# Review of minibinder substitutions against a DsrE family protein

The target was a DsrE family protein from Undibacterium.

Target sequence: MTKSLLLAGSLLLSGIASADSYVEPKITHATYGDVNIVVPVTSGDSSVWQLKLANIQNAMNAAQQFGGHLSVKVVNYGPGLELLAQKNNGIAKAVNDLRARGVQFLVCDQTLKRMNLDFHTLNGVSDTDVVPAGFLEVGWLQTQQYKVDPMN

Starting binder sequence: SEEEKIKFMEEEFKDIYKAVLENEELRKFFIKNYETFMYNLQSEVESFGLEEYADYLKDRFYKMIEEIKEKYQ

A model of the two together, with the target as the first chain:
């Protein structure tokens, strides 16, 4: 009178456990110290802007957390100048937040000329932020101890 | 599009040329640091997915450098 239930196998697909993939990071090298990064912005794609701005914020936080300081200069040229034309939106807020943390946003004079654009219309840009050519400024900063984020 | 990205990079070369045309110090800096700028160009090619055009774009960049050198012997 025993019911034998051969519910074999039913069974769950094993190994689908994603909830605990996060680990607390630790570093196995010296603390970060002072790190200088130049971030070229050449894309007009807002998803590229969001990624780069978020990555700067995350890197500055991580450097501070792990005994360092990240200094960042953002160089906007070509279609990337449009990042600084954003107003009253999430991009403009991210720019303002990063500028308040000491990030400088530089602009290419050749791009301004080609677009017939007054830099006074750009978010927080002053005359000391205008450089002769964005591509040249990126290379110059690399001679000044700045490492370069990918050109995009 | 690939055409738009290639056009952007060619305009970038023209921007460099215009910027160094009347500025001897900037011109000397650009020429002295040629390998840094070639590395950055390669990074841009890869970021745009333009690896198929890398030789063409590097050749155009090199030709711009040669033109600058010839003009300012």
């Amino acid at each position: 009178m025993t019911k034998s239930l051969l519910l074999a196998g039913s069974l769950l697909l094993s190994g689908i456990a994603s909830a605990d993939s996060y680990v607390e990071p630790k570093i196995t090298h010296a603390t970060y110290g002072d790190v200088n990064i130049v971030v070229p912005v050449t894309s007009g794609d807002s998803s590229v802007w969001q990624l780069k701005l978020a990555n700067i914020q995350n890197a500055m936080n991580a450097a501070q957390q792990f005994g360092g300081h990240l200094s960042v200069k953002v160089v906007n040229y070509g279609p990337g100048l449009e990042l600084l034309a954003q107003k009253n939106n999430g991009i403009a807020k991210a720019v303002n937040d990063l500028r308040a943390r000491g990030v400088q946003f530089l602009v290419c004079d050749q791009t301004l000329k080609r677009m017939n654009l007054d830099f006074h219309t750009l978010n927080g840009v002053s005359d000391t932020d205008v450089v002769p050519a964005g591509f040249l400024e990126v290379g110059w900063l690399q001679t000044q101890q700045y490492k370069v984020d990918p050109m995009n | 599009s690939e055409e738009e990205k290639i056009k952007f990079m060619e305009e970038e070369f023209k921007d460099i040329y215009k910027a160094v045309l009347e500025n001897e110090e900037l011109r000397k800096f650009f020429i002295k640091n040629y390998e840094t700028f070639m590395y950055n160009l390669q990074s841009e090619v890869e970021s745009f997915g333009l690896e198929e055009y890398a030789d063409y774009l590097k050749d155009r960049f090199y030709k711009m450098i040669e033109e600058i050198k010839e003009k300012y012997q």

Every structure and outcome described here was predicted by a model, and none was measured.

## F30->E

The first mutant replaced F30 in binder helix 2, which rested against target L136. Predicted engagement of the target waned sharply relative to the starting design, which remained the reference, meaning the best design so far. The mutant could not be placed reliably on the target. A charged carboxylate was probably a poor replacement for an aromatic ring beside a leucine.

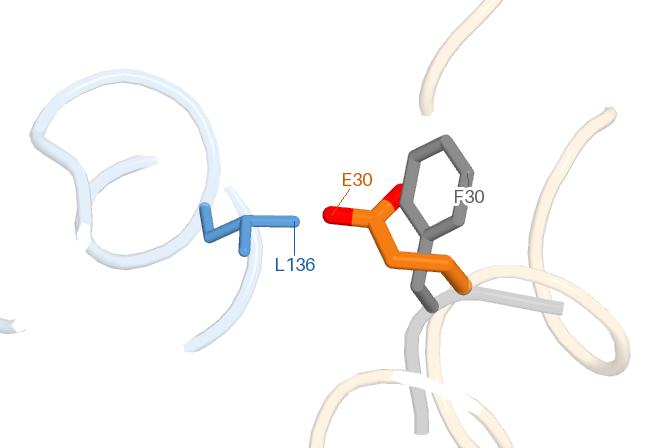
F30->E near target L136, with the mutant laid onto the earlier pose, the old side chain gray, the new one orange and the target residue blue. Dashes in these pictures mark polar contacts in a single prediction; the discussion ignores those that don't recur across predictions.

## T36->I

Binder T36, also in helix 2, leaned on target Q142. The T36->I mutant was predicted to be a stronger binder and became the reference. I36 kept that contact and also reached target G139. Elsewhere, binder E11 gained a salt bridge with target R114, while binder I16 left target L136. A glycine leaves room on a helix surface, and the larger, nonpolar isoleucine probably covered it better than threonine.

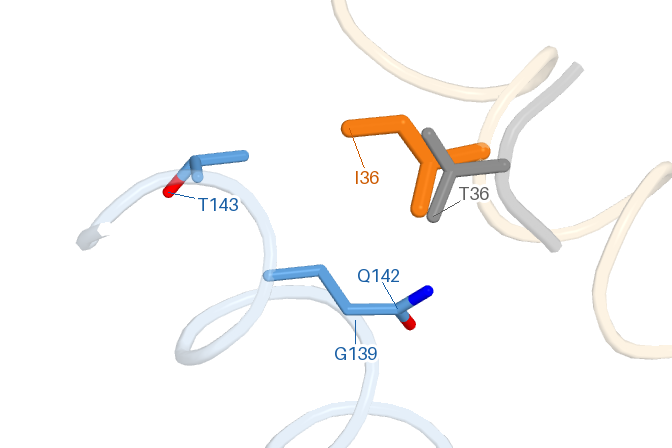
T36->I beside target G139, Q142 and T143.

## N33->Y and I36->V

In binder helix 2, N33 only grazed target T143, while I36 covered target G139 and Q142. Upon N33->Y and I36->V, the modelled complex formed far less readily, and the reference was kept. No dependable binding arrangement emerged. Valine may have been too short to preserve the packing, or tyrosine too bulky for its site, but the two effects could not be separated.

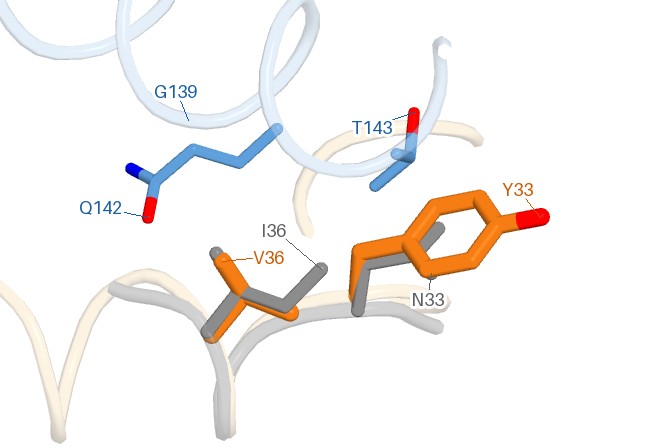
N33->Y and I36->V with target G139, Q142 and T143.

## F8->Y and A19->S

In binder helix 1, F8 lay against target T42, Y77, G78 and P79, and A19 touched target P132. Following F8->Y and A19->S, the target was expected to be bound worse than by the reference, so both were dropped.

Y8 retained only target G78, hydrogen bonding to its backbone, and S19 had no lasting contact. Binder E11 and E12 also lost their links to target R114 and Y77, respectively. Either added hydroxyl may have unsettled the way helix 1 lay on the target.

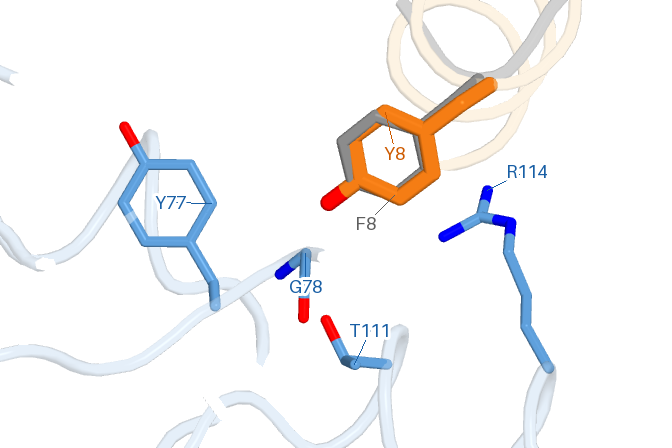
F8->Y with target Y77, G78, T111 and R114, the old binder laid onto the new pose.

## L26->H and E44->Y

Along binder helix 2, L26 sat against target P132 and L136, and E44 against target M151. Computed engagement by the L26->H, E44->Y mutant weakened, and the reference stood.

H26 kept the leucine's partners, while Y44 spread across target T42, Y77, F135 and M151. However, binder F8 lost target T42 and Y77, and the salt bridge to target R114 passed from binder E11 to E12. The tyrosine may have competed with F8 for the same surface, or histidine may have been too polar for its neighbours.

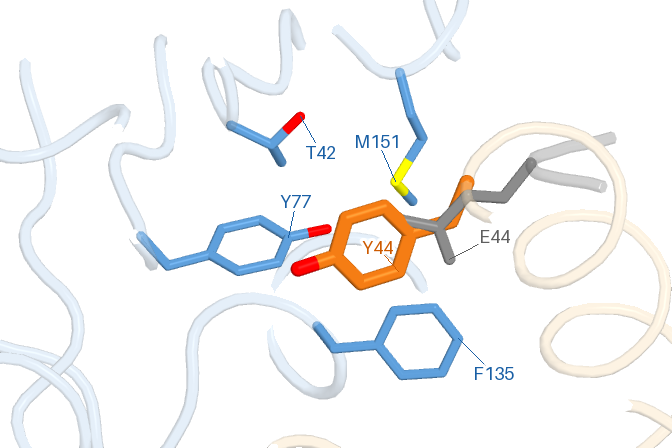
E44->Y among target T42, Y77, F135 and M151.

## E11->D and I16->V

In binder helix 1, E11 formed a salt bridge with target R114, and I16 touched target F135. With E11->D and I16->V, the design was a stronger predicted binder and became the reference. V16 still met F135, whereas D11 hardly reached R114. Both substitutions shortened a side chain while preserving its character, but the contacts did not explain the gain.

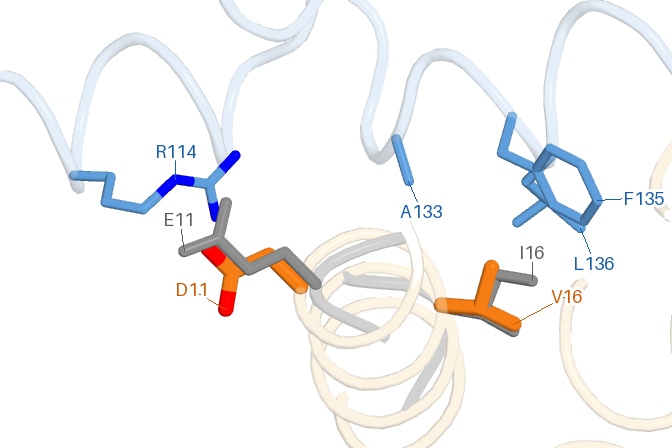
E11->D and I16->V with target R114, A133, F135 and L136.

## L26->F and E44->D

Binder L26 still contacted target P132 and L136, and binder E44 target M151. Upon L26->F and E44->D, the complex was predicted to form much less readily, and neither was kept.

F26 made no persistent contact, D44 only brushed target Y77, F135 and M151, and binder E12 lost target F135. The rigid ring may have fitted poorly here, or the shorter acid may have held its charge unfavourably near nonpolar side chains.

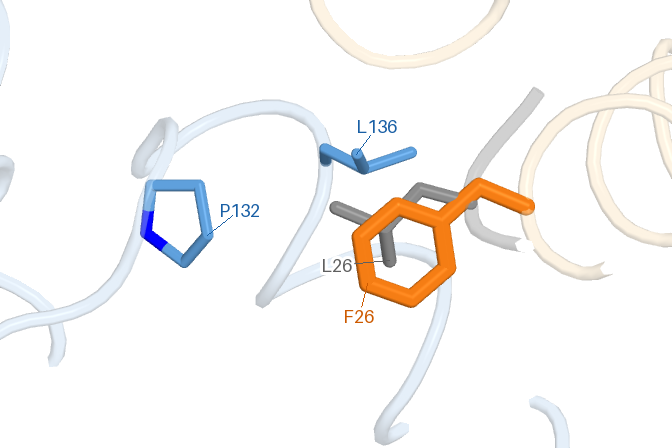
L26->F beside target P132 and L136.

## F8->Q and A19->V

Binder F8 lay across target T42, Y77, G78 and P79, with binder A19 against target P132. Following F8->Q and A19->V, the target was expected to be bound better, and this mutant became the reference.

Q8 hydrogen bonded to the backbone of target T42 and stayed against P79, while V19 reached target Q110 as well as P132. Binder D11 settled against target R114, and binder S43 gained packing and a backbone hydrogen bond at target M151. In exchange, binder E12 lost its hydrogen bond to target Y77 and its contact with F135, and binder L26 left target P132. Both the glutamine's amide and the valine's extra nonpolar surface plausibly helped, though neither was tested alone.

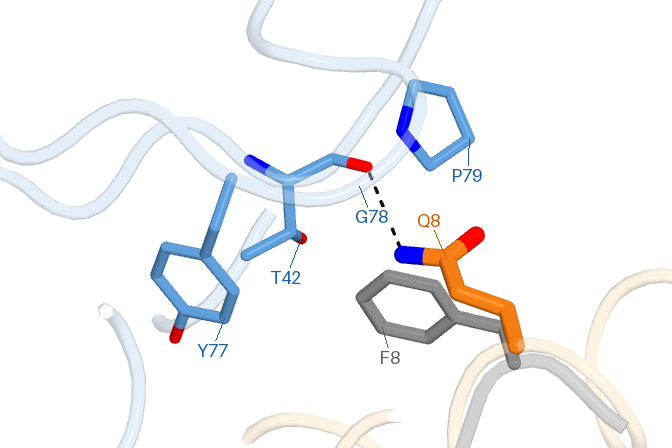
F8->Q with target T42, Y77, G78 and P79.

## F29->Y

F29, in binder helix 2, nestled against target L136, W140 and T143. Modelled engagement waned with F29->Y, leaving the reference in place. Y29 kept W140 and T143 and hydrogen bonded to the backbone of target G139, but lost L136. Binder E12 and V16 picked up target F135 and L136, respectively. Accommodating a hydroxyl in this largely nonpolar site probably cost more than the new bond returned.

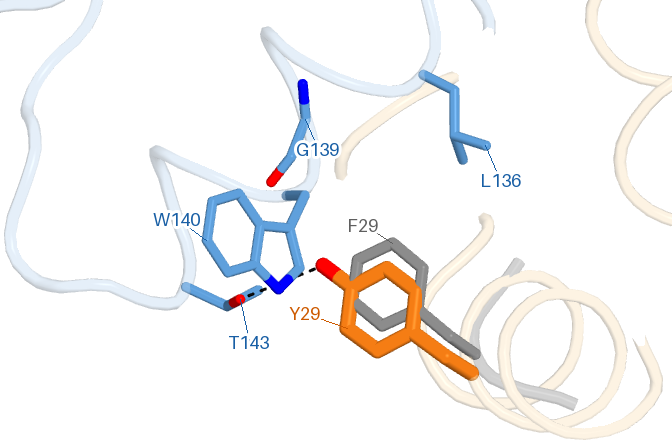
F29->Y among target L136, G139, W140 and T143.

## S47->A and F48->M

Late in binder helix 2, S47 hydrogen bonded to the backbone of target M151 and touched N152, while F48 skimmed target T42. The S47->A, F48->M mutant was predicted to bind about as well as the reference and was not adopted. A47 retained N152 without the hydrogen bond, and M48 found no regular partner. Neither the serine hydroxyl nor the ring appeared essential.

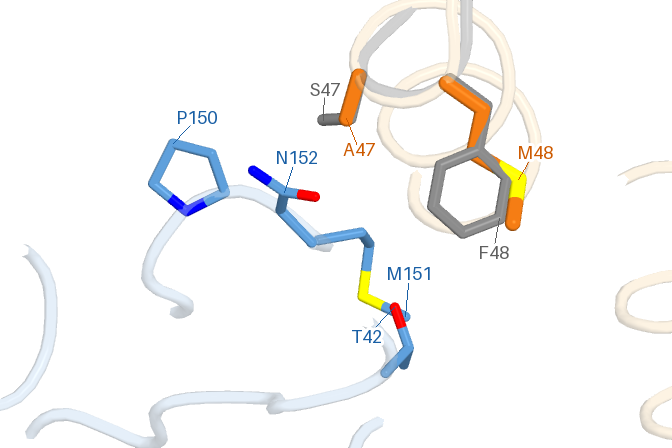
S47->A and F48->M with target T42, P150, M151 and N152.

## E12->Y and S47->H

Binder E12 rested on target Y77, and binder S47 met target M151 and N152. Upon E12->Y and S47->H, the modelled complex formed about as readily, so the reference was retained.

Y12 touched target Y77 and F135, H47 touched target P150 and N152, and binder E44 gained a hydrogen bond to target T42. Meanwhile, binder N40 and F61 lost target F135, and binder positions 43 and 47 no longer hydrogen bonded to target M151. The larger rings seemed to redistribute contacts without a net benefit.

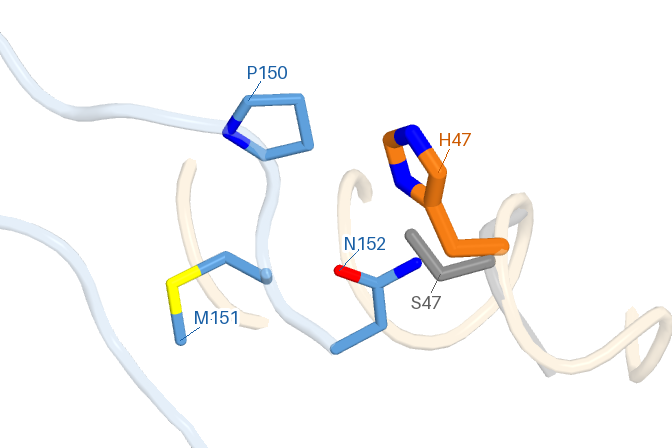
S47->H beside target P150, M151 and N152.

## D15->E and E44->Q

D15, in binder helix 1, touched target Q110 and formed a salt bridge with R114, while binder E44 lay on target M151. Following D15->E and E44->Q, predicted binding roughly matched that of the reference, which stayed. Both new residues preserved these contacts, although binder D11 lost its packing against R114. Either acid apparently served at position 15, and position 44 did not seem to need a charge.

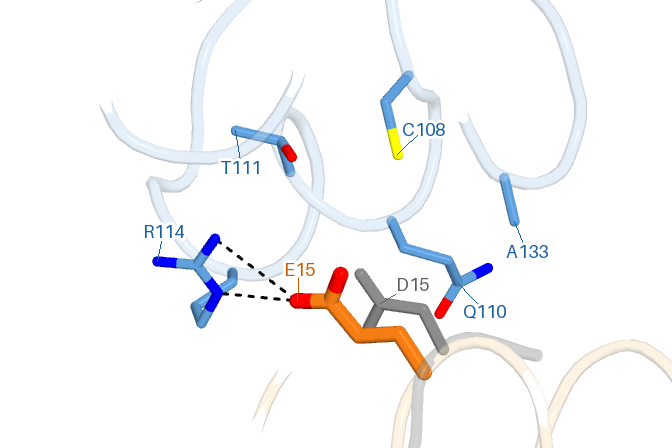
D15->E with target C108, Q110, T111, R114 and A133.

## Y39->N

Y39, in binder helix 2, made only glancing contact with target V148. Predicted engagement persisted essentially unchanged with Y39->N, which was not carried forward. N39 had no stable contact with the target, suggesting that the ring had contributed little at this peripheral position.

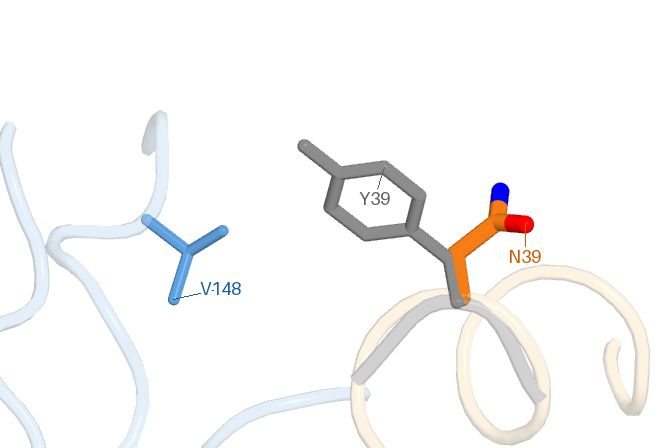
Y39->N near target V148.

## L26->Y and F29->L

Binder L26 and F29 shared target L136, and F29 also met target W140 and T143. The L26->Y, F29->L mutant was computed to be about as effective a binder as the reference and did not replace it. Y26 covered target P132 and L136, L29 kept only W140, and binder N33 came against T143. Growth at one position may have offset shrinkage at the other, so a ring at position 26 was not always harmful.

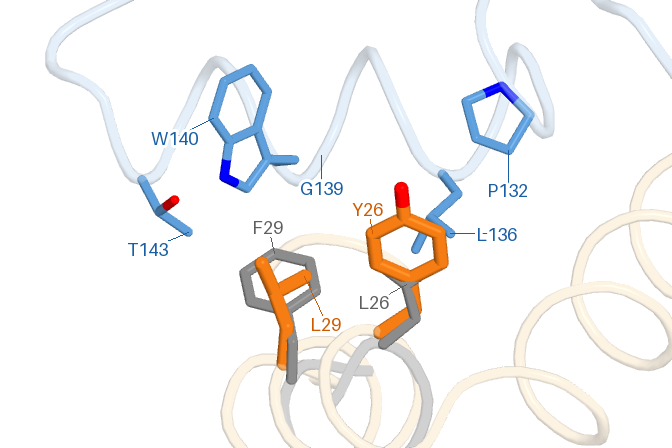
L26->Y and F29->L with target P132, L136, G139, W140 and T143.

## S43->R and E44->N

Binder S43 and E44 both touched target M151, the serine also hydrogen bonding to its backbone. Upon S43->R and E44->N, the complex was expected to form about as readily, and the reference held.

R43 bonded instead to the backbone of target V148, while N44 stayed on M151. Binder E12 and L26 regained target F135 and P132, respectively, and binder S47 lost target N152. One backbone partner along this target loop was apparently as useful as another.

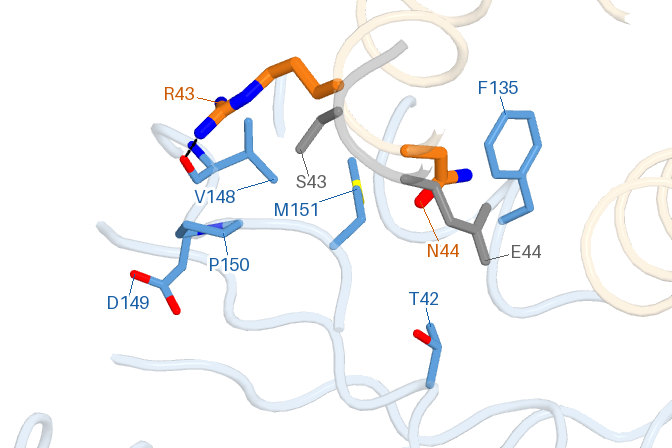
S43->R and E44->N with target T42, F135, V148, D149, P150 and M151.

## N40->R and L41->F

In binder helix 2, N40 sat against target F135 and M151 and hydrogen bonded to Q142, while L41 scarcely reached F135. Following N40->R and L41->F, the target was predicted to be bound worse, and both were discarded.

R40 contacted target P40, F135 and V138 and hydrogen bonded to Y77 and N152, but gave up Q142. F41 remained marginal. Binder positions 40, 43 and 44 all lost target M151, with S43 turning to target P150 and N152. The long arginine may have disturbed this packing, although a cost from F41 could not be excluded.

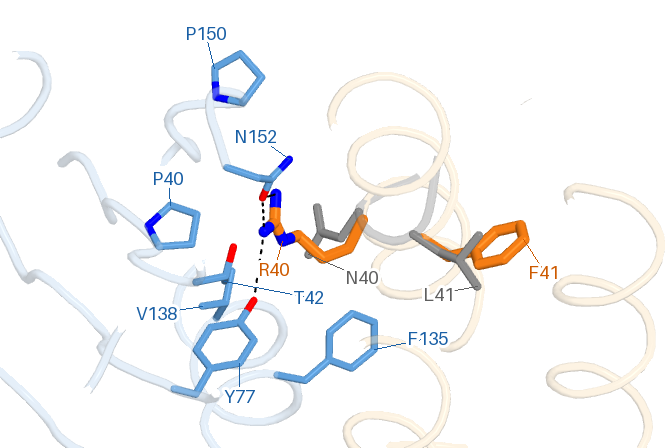
N40->R and L41->F with target P40, T42, Y77, F135, V138, P150 and N152.

## F29->L and N40->L

Binder F29 contacted target L136, W140 and T143, and binder N40 linked target F135, Q142 and M151. Computed engagement declined with F29->L and N40->L, and the reference was unchanged.

L29 again kept only W140, with binder N33 taking up T143. L40 met target F135, V138 and M151 but could not hydrogen bond to Q142, and binder S47 moved its hydrogen bond from target M151 to N152. Losing the amide at position 40 was a plausible cause, but L29 also lacked the Y26 that had accompanied it earlier.

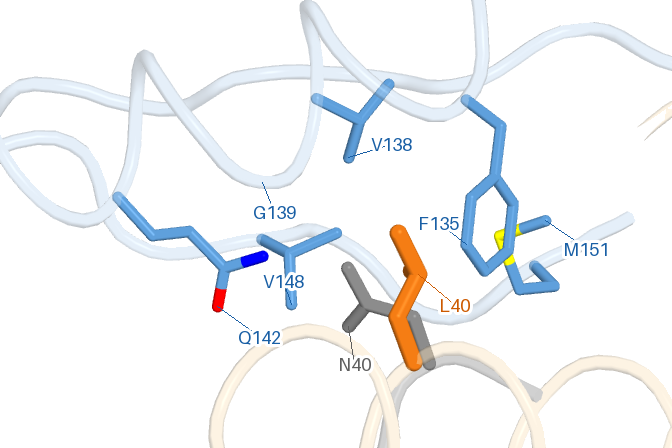
N40->L among target F135, V138, G139, Q142, V148 and M151.

## F37->S and S47->M

F37, in binder helix 2, pressed against target F135, L136 and G139, while binder S47 contacted target M151 and N152. The F37->S, S47->M mutant was a far weaker predicted binder and was set aside. Its position on the target was too uncertain to interpret. Since position 47 had accepted alanine and histidine, removal of the large nonpolar ring at position 37 was the likelier cause.

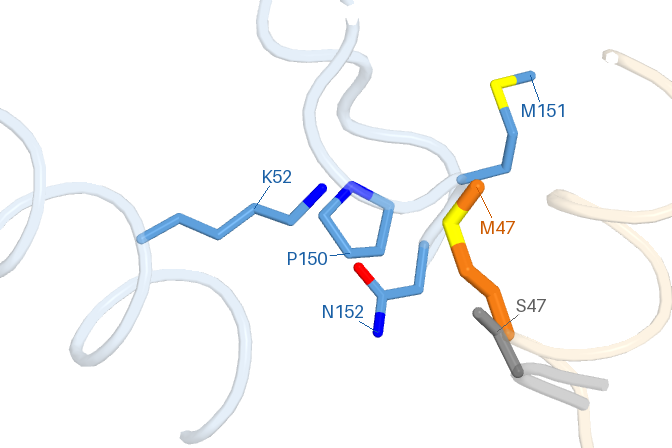
S47->M near target K52, P150, M151 and N152, with the mutant laid onto the earlier pose.

## N33->L and E44->A

Binder N33 lay just within reach of target T143, and binder E44 rested on target M151. Upon N33->L and E44->A, the modelled complex formed far less readily, and the reference remained. No trustworthy structure was available to show why. Alanine may have been too short to reach M151, or N33 may have supported the binder's own shape, since both mutants that replaced it fared badly.

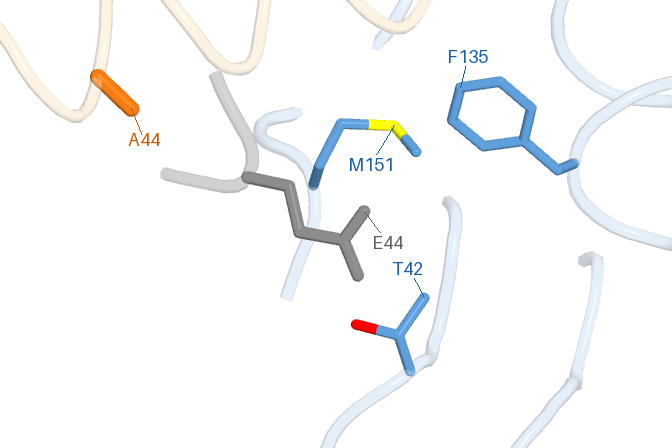
E44->A near target T42, F135 and M151, with the mutant laid onto the earlier pose.

## The final design and the target's preferences

The best design carried F8->Q, E11->D, I16->V, A19->V and T36->I. It was predicted to bind far better than the start, with a confidently modelled interface.

Final binder sequence: SEEEKIKQMEDEFKDVYKVVLENEELRKFFIKNYEIFMYNLQSEVESFGLEEYADYLKDRFYKMIEEIKEKYQ

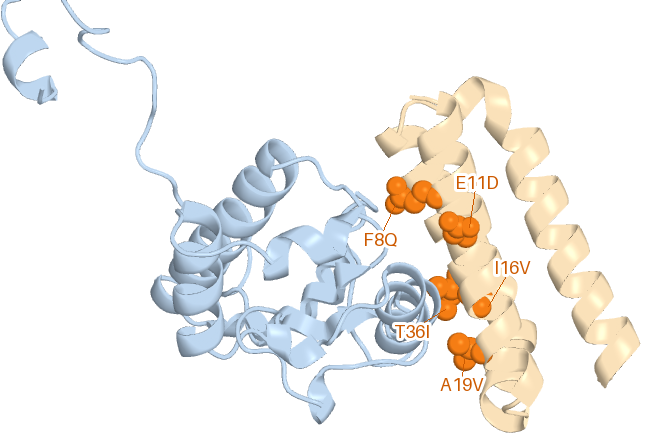
The whole final complex, with the target pale blue, the binder pale orange and side chains that differ from the start as orange spheres.

The predictions favored a nonpolar binder face against the target helix spanning F135 to T143. Binder F29, F30, I36 and F37 formed its centre, supported by V16, L26 and F61. Single substitutions gave the clearest evidence, favoring phenylalanine over tyrosine at 29, phenylalanine over glutamate at 30, and isoleucine over threonine at 36.

Around that face, the favored binder paired Q8, at the target's T42 backbone, with V19, at target Q110 and P132. It also had acids at 11 and 15 facing target R114, asparagine at 40 bonding to target Q142, and glutamate or an amide at 44 against target M151. Binder positions 12, 39, 43, 47 and 48 tolerated the changes tried.

The predictions argued against an acid at binder position 30 and a hydroxyl on the ring at 29. Less directly, paired substitutions warned against a small polar residue at 37, replacing N33 or N40, and alanine, aspartate or tyrosine at 44. New contacts often brought no predicted benefit when they displaced existing packing.